The surface this nanobody covers is a patch of strand and loop on a cereblon family protein from Terasakiella pusilla. Aromatic and aliphatic side chains lie exposed there, with polar and charged residues around them. Computed assessments of the interface, not experiments, lie behind every structure and outcome described here.

The target sequence is: MPFDAQIKRENETDQKNGNHSLFCKTCQCKITHPNQQISMRGDHEHTVFNRAGELFTIGCFKTASGCIETGRASSEFSWLPGYSWKIARCTNCGIQMGWHFAGDGPINSFYGLILNRLTDSR

The starting nanobody is: DVQLVESGGGLVQPGGSLRLSCAASESIAGIKFLAWYRQGPGEQRELVAVITDKRLPKYADSVKGRFTISRDNAKNMVYLLMSNLRPEDTAVYYCNRLNKEPWGQGTQVTVSS

The predicted pose of the binder on its target:
Amino acid sequence: MPFDAQIKRENETDQKNGNHSLFCKTCQCKITHPNQQISMRGDHEHTVFNRAGELFTIGCFKTASGCIETGRASSEFSWLPGYSWKIARCTNCGIQMGWHFAGDGPINSFYGLILNRLTDSR
Amino acid sequence: DVQLVESGGGLVQPGGSLRLSCAASESIAGIKFLAWYRQGPGEQRELVAVITDKRLPKYADSVKGRFTISRDNAKNMVYLLMSNLRPEDTAVYYCNRLNKEPWGQGTQVTVSS
């Protein structure tokens, strides 16, 4: 009784659907998985900037088990009204992977991960 | 490549107001982010306010409610209206395209009684 006919066909369910984890490009620590991808305000990818004004392309993920949040929560320059953020770092090497956002919206928390610091290959 | 020239700084009493101006050497209409930074004595340069090409402003917590950033694409100008100024607002203020070379000379704002 398959009713998932609108989803992809063929044999892409394994490799093309992101069966492989996403890793820290610097230290190869497992950060998250493509099945954790979400959209915020209609888009998965967003352009954001840090306090130094440096631009990043982030992807939104519900969870990122390879990250630890550091510092105090802040809403300064937040691109998403109603959410505060903490810096999210790789638990193994400490490089900033992005931000953890928390708020009162329908999705109460998520990670904005800097996409060019993630890799799907080890 | 795009030069941004700051002006309008000066000496002002606490509680006073100033309007900073930033003149661009080229059209700013296509520039997605324009910002004001400041650098106090012995401090690192910090972001104060950003405005997008859709005129959506964002502010550092320390200036929210007191400062207003705006842009006039027709005149190639960016402005920072500062009100209710405090001694801790004393700094050299810079206009920039979000931490991109080149930086201007800045304009000195001094808040002192």
């Amino acid at each position: 009784m398959p009713f998932d006919a609108q989803i992809k066909r063929e044999n892409e369910t394994d490799q093309k659907n992101g069966n492989h984890s996403l890793f820290c490009k610097t230290c190869q620590c497992k950060i998250t998985h493509p099945n954790q991808q979400i959209s915020m305000r209609g888009d998965h990818e967003h352009t954001v900037f840090n306090r130094a004004g440096e631009l990043f392309t982030i992807g939104c993920f519900k969870t990122a088990s390879g990250c630890i949040e550091t510092g105090r929560a802040s809403s300064e320059f937040s691109w998403l009204p109603g959410y505060s953020w903490k810096i999210a770092r790789c638990t193994n090497c400490g490089i900033q992977m992005g931000w953890h956002f928390a708020g009162d919206g329908p999705i109460n928390s998520f990670y904005g991960l800097i996409l060019n610091r993630l890799t799907d290959s080890r | 490549d795009v030069q941004l020239v700051e002006s309008g700084g000066g000496l002002v009493q606490p509680g006073g107001s100033l309007r900073l101006s930033c003149a661009a050497s080229e059209s700013i209409a296509g520039i997605k982010f324009l910002a004001w930074y400041r650098q106090g004595p012995g401090e690192q340069r910090e972001l104060v306010a950003v405005i997008t090409d859709k005129r959506l402003p964002k502010y550092a917590d320390s200036v929210k409610g007191r400062f207003t950033i705006s842009r006039d694409n027709a005149k190639n100008m960016v402005y920072l209206l500062m009100s209710n100024l405090r001694p801790e607002d004393t700094a050299v203020y810079y206009c920039n395209r979000l931490n991109k070379e080149p930086w201007g000379q800045g304009t000195q704002v001094t808040v002192s009684s």

Numbering runs sequentially along each chain, without an antibody scheme, and all mutations are in the binder. At the start, binder F33 in CDR1 and L98 in CDR3 rest against target F49 and L55. Framework L47 and CDR2 V50 meet target F49 and F77, while K58 in CDR2 and framework A60 and D61 lie along the target loop from E76 to S78. The starting sequence is our first best design so far.

Round 1 tests K58S/L98Q. Carrying this pair, the binder is predicted to bind worse than the starting design. K58 lay against target F77 and hydrogen-bonded to the backbone of S78, while L98 covered target F49, G53 and L55. The variant cannot be placed reliably. Both mutations remove nonpolar surface, a plausible cause, but we cannot divide the blame between them.

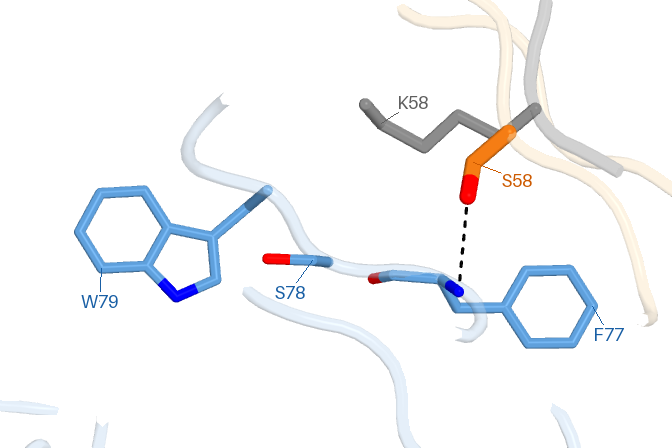
K58S beside target F77, S78 and W79, with the old side chain gray, the new one orange and target residues blue. Throughout, dashed lines are the polar contacts of just the one model drawn; a bond that most other predictions lack is treated as absent in the text.

In round 2, the F33V/N99L variant shows poorer predicted binding. The F33 ring sat against target F49 and L55, whereas N99 in CDR3 only grazed target A52 and G53. No dependable model of the new complex emerges. Valine may be too short to replace the ring, though the leucine could also contribute.

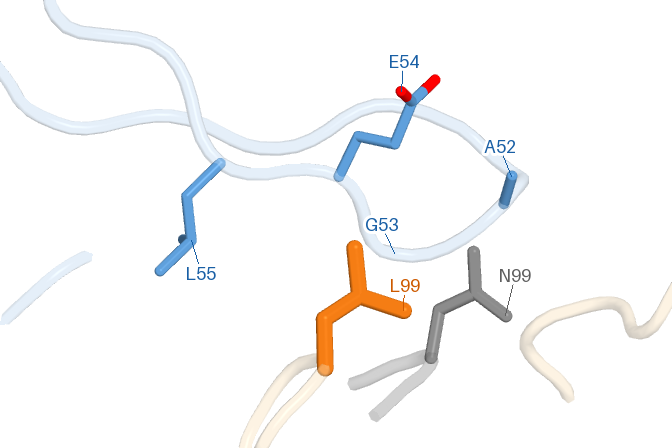
N99L near target A52, G53, E54 and L55.

Round 3 assesses F33A/K58G/Y59E, and in the calculation the binder underperforms the starting design. Two side chains that lay against target F49, L55 and F77 are cut away, and Y59 in CDR2, which brushed F77, becomes an acid. The binding geometry is left uncertain, so lost hydrophobic cover is only a likely explanation.

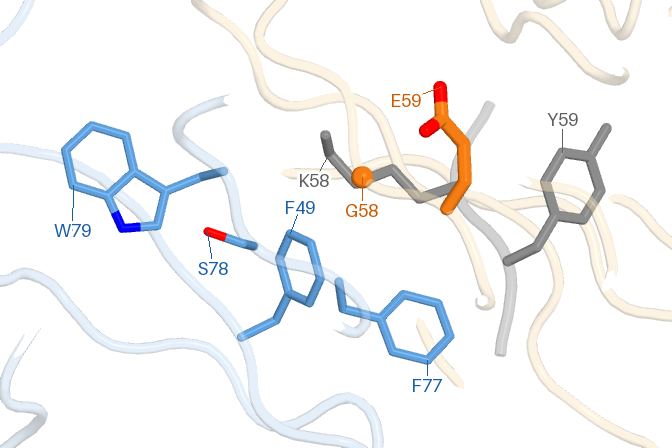
K58G and Y59E with target F49, F77, S78 and W79.

In round 4, V50I/N99S appears to have essentially no effect on predicted binding. I50 meets target F49 and F77 just as valine did, and S99 hydrogen-bonds to the backbone of target G53. Binder Y37 also reaches G53, and binder L47 forms a backbone hydrogen bond with target R51. Extra contacts need not add up to a better design, and the pair is not kept.

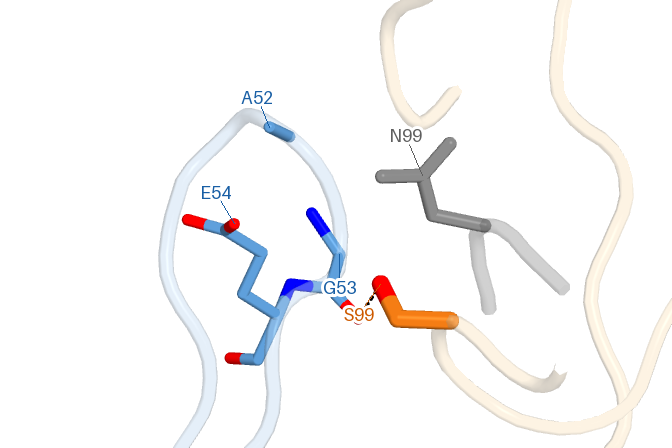
N99S next to target A52, G53 and E54.

Round 5 gives the binder R55G, with which it is expected to match the starting design. Neither arginine nor glycine at this CDR2 position makes lasting contact with the target, which fits the neutral result. The starting sequence remains our reference.

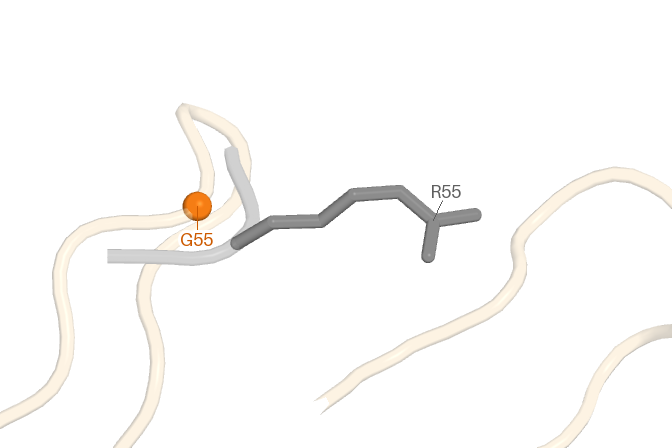
R55G, with no target residue close enough to be drawn.

Carrying R55G/K58M in round 6, the binder is predicted to bind better than the starting design. G55 still stays clear of the target. M58 gives up the lysine's hydrogen bond but nestles among target F49, F77, S78 and W79. Binder L56 now meets W79, and binder Y59 forms a backbone hydrogen bond with F77. Since R55G alone was neutral, methionine probably deserves the credit: its flexible, uncharged chain suits an aromatic cluster. Both mutations are carried forward.

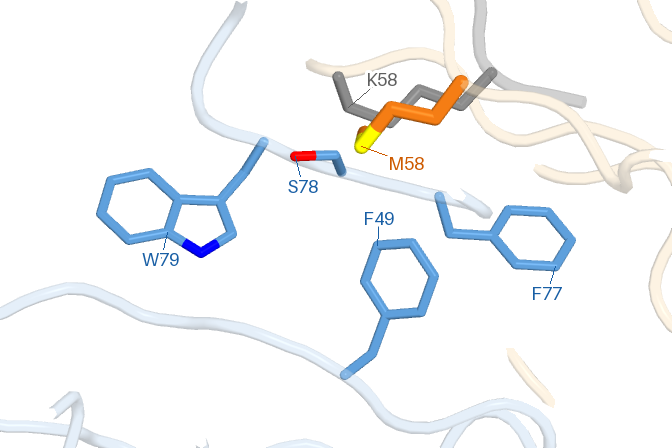
K58M among target F49, F77, S78 and W79.

The T52S variant of round 7 shows better computed binding than the best design so far. This CDR2 residue has no persistent target contact before or after, but framework K64 gains a hydrogen bond to target S75. Losing a methyl group may let the loop settle differently, although the local contacts do not explain the gain. T52S is kept.

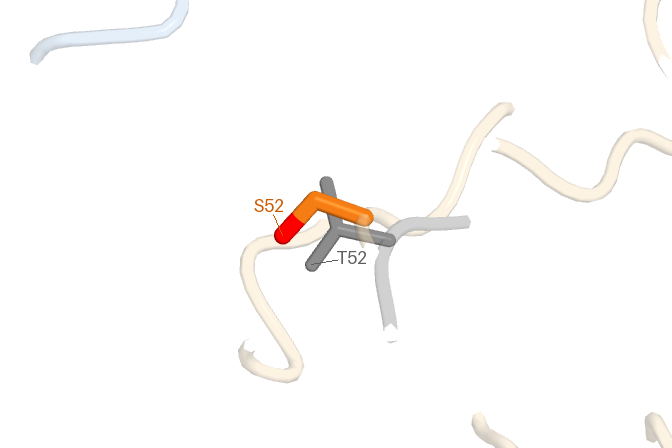
T52S, with no target residue near enough to appear.

Round 8 assesses L56Q/L98S, and the binder is predicted to fall far short of the best design so far. L56 in CDR2 leaned on target W79, and L98 on target F49. With polar residues at both positions, the model finds no convincing way to seat the binder. Aromatic faces generally prefer nonpolar partners, so either replacement could be costly.

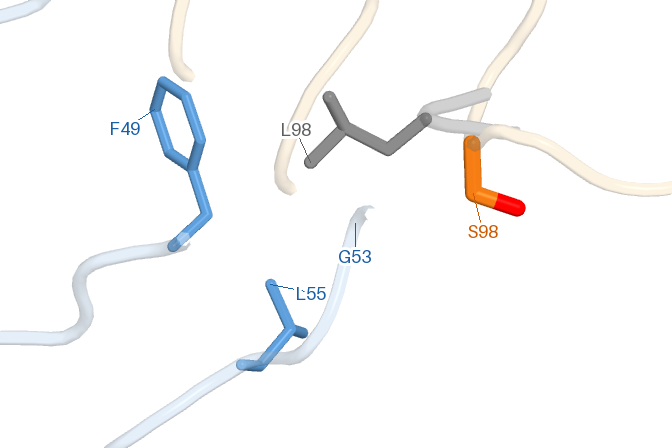
L98S with target F49, G53 and L55, the variant laid onto the earlier design's pose.

In round 9, F33A/L56I/L98V appears to impair predicted binding severely. F33 spanned target T47, F49 and L55, but alanine reaches only L55. V98 touches target G53 and L55 instead of F49, while I56 keeps target W79 and adds R41. Binder K32, V50 and M58 also lose their respective contacts with target T47, F77 and S78. All three replacements are nonpolar, suggesting that reach and shape matter too, particularly around F49.

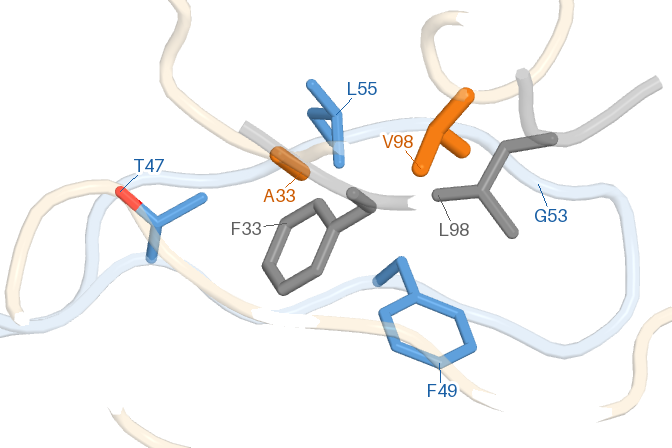
F33A and L98V facing target T47, F49, G53 and L55.

Round 10 gives the binder M58E, with which it is expected to bind far worse than the best design so far. Methionine lay among target F49, F77, S78 and W79, and the glutamate variant has no trustworthy placement. This single mutation isolates the position. The two side chains are similar in length, so the likely problem is burying a carboxylate among aromatic rings. The original lysine at least offered a longer hydrocarbon stem and a hydrogen bond donor.

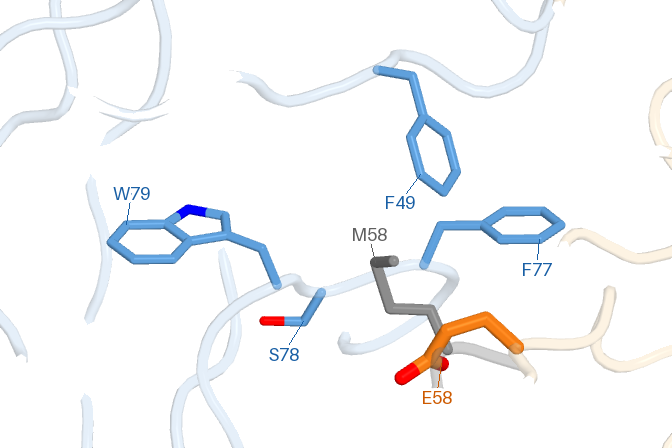
M58E with target F49, F77, S78 and W79.

Carrying F33L/L56F/N99S in round 11, the binder is predicted to bind better than the best design so far. L33 preserves the contacts with target T47, F49 and L55, so a ring seems unnecessary there. F56 extends from target W79 to R41, and S99 lightly touches target A52 and G53. Binder K54 in CDR2 now lies against target D43 and hydrogen-bonds to H46 and the backbone of E45, although M58 loses target F49. A broader CDR2 footprint may explain the gain, but no single mutation can claim it. All three are carried forward.

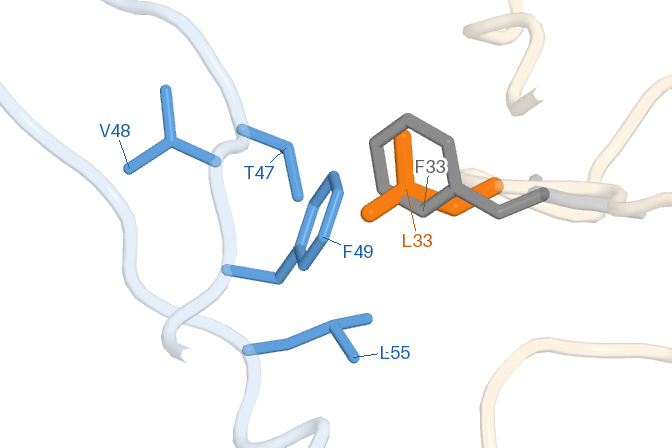
F33L against target T47, V48, F49 and L55.

The S99L variant of round 12 shows poorer predicted binding. Serine only skimmed target A52 and G53, whereas leucine presses against G53. Closer contact is no help here, perhaps because the target glycine presents mostly backbone, which suits a small polar neighbor better than a bulky nonpolar one. The result also suggests that leucine contributed to the loss in round 2. S99 stays.

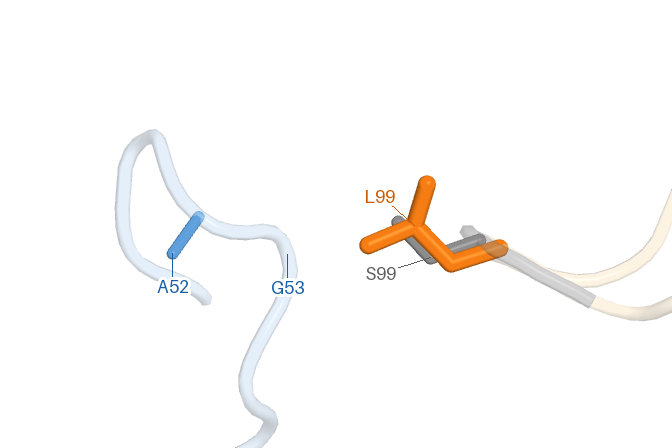
S99L beside target A52 and G53.

Round 13 assesses L33H/V50T/S99V, and the binder is computed to underperform the best design so far by a wide margin. L33 and V50 both lay against target F49, with V50 also touching F77, while S99 was peripheral. The new complex cannot be modelled with confidence. Histidine and threonine bring polar atoms to the hydrophobic center, a plausible penalty, though V99 may share responsibility.

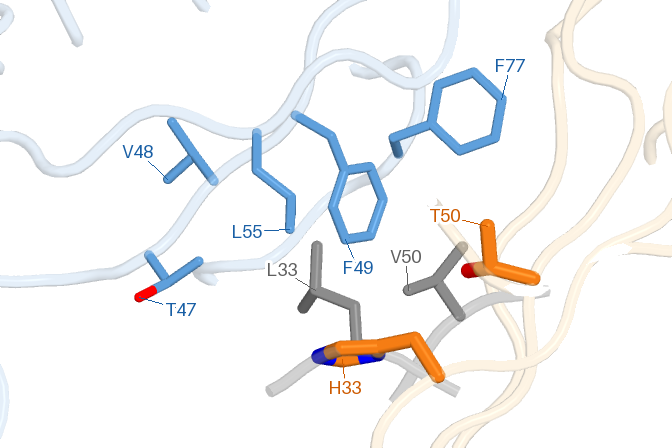
L33H and V50T with target T47, V48, F49, L55 and F77.

In round 14, K32S/Y59R appears to weaken predicted binding greatly. K32 in CDR1 rested against target T47, which serine scarcely reaches. R59 retains the backbone hydrogen bond to target F77, but neighboring M58 loses target S78. These modest changes do not fully explain so large a drop. The tyrosine may help support CDR2, but the pair leaves that unresolved.

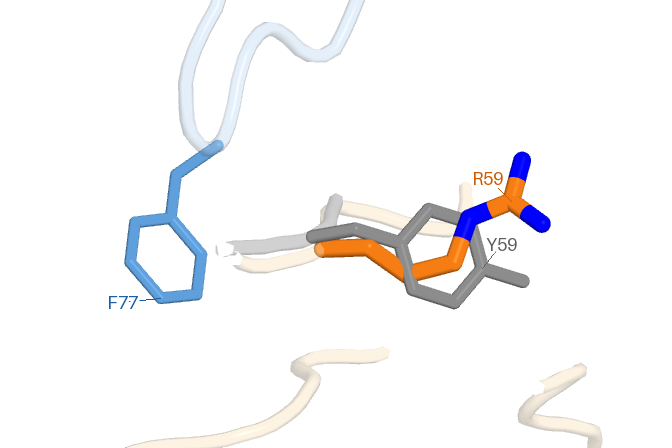
Y59R next to target F77.

Round 15 gives the binder V50F, with which it is expected to bind far worse than the best design so far. Valine fitted against target F49 and F77, and with phenylalanine no reliable arrangement is found. Isoleucine was tolerated here in round 4, alongside N99S, so the space seems to accept one extra carbon but not a whole ring.

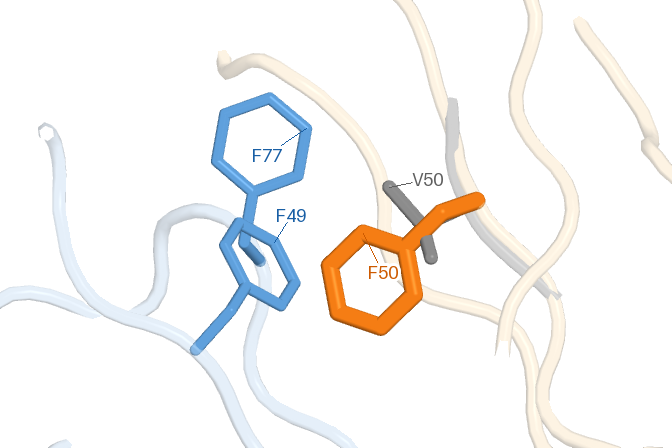
V50F with target F49 and F77, the variant laid onto the earlier design's pose.

Carrying F56I/S99Y in round 16, the binder is predicted to bind far worse than the best design so far. I56 still meets target R41 and W79, and Y99 spreads over target G53 and L55. Binder D61 gains a hydrogen bond to target S75, but K54 loses its bond to target H46 and M58 its contact with S78. Bulk at 99, the loss of the ring at 56, or both may shift the binder unfavorably.

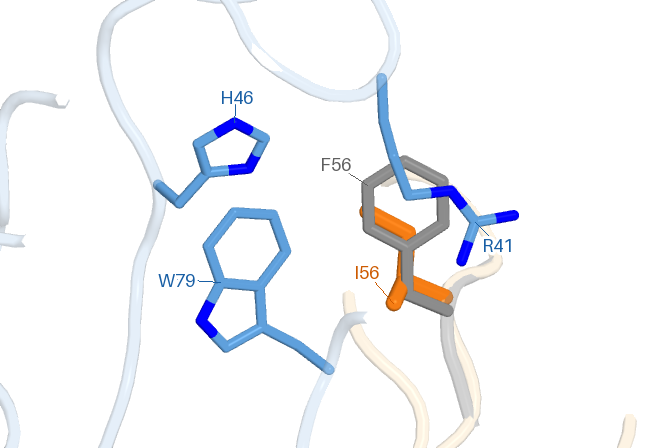
F56I near target R41, H46 and W79.

The best design overall is the one from round 11. It carries F33L/T52S/R55G/L56F/K58M/N99S, has a confidently modelled interface, and is predicted to bind far better than the start.

Its sequence is: DVQLVESGGGLVQPGGSLRLSCAASESIAGIKLLAWYRQGPGEQRELVAVISDKGFPMYADSVKGRFTISRDNAKNMVYLLMSNLRPEDTAVYYCNRLSKEPWGQGTQVTVSS

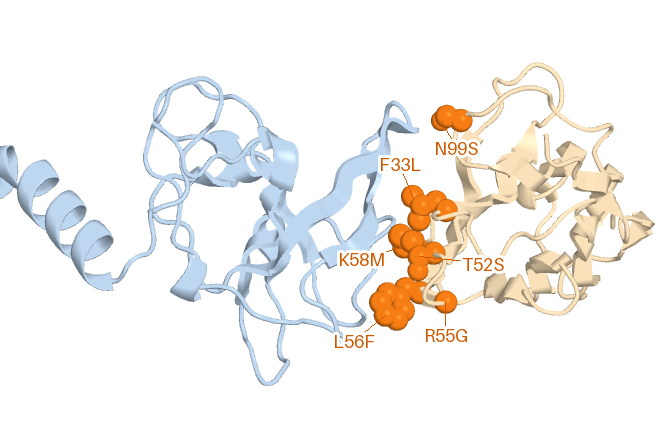
The whole final complex, with the target pale blue, the binder pale orange and side chains that differ from the start as orange spheres.

For this target, the predictions favor well-fitted nonpolar cover over F49, L55, F77 and W79. On the binder, that means leucine at 33 and 98, a compact aliphatic residue at 50 and methionine at 58, with framework L47 and A60 completing the cover of F77. Phenylalanine at 56, against target R41 and W79, belongs to the best combination, though it is never tested alone.

Around that center, the favored design uses polar contacts. Binder K54 forms a salt bridge with target D43 and hydrogen bonds to E45 and H46, binder K64 bonds to target S75, and the backbones of binder Y59 and D61 bond to target F77 and E76. The predictions also favor serine at binder 52, a small polar residue at 99, and keeping K32 and Y59, while position 55 tolerates glycine. They disfavor an acid at 58, a ring at 50 and bulk at 99 and, on the less direct evidence of combined mutations, shorter or polar side chains at 33, 56 and 98.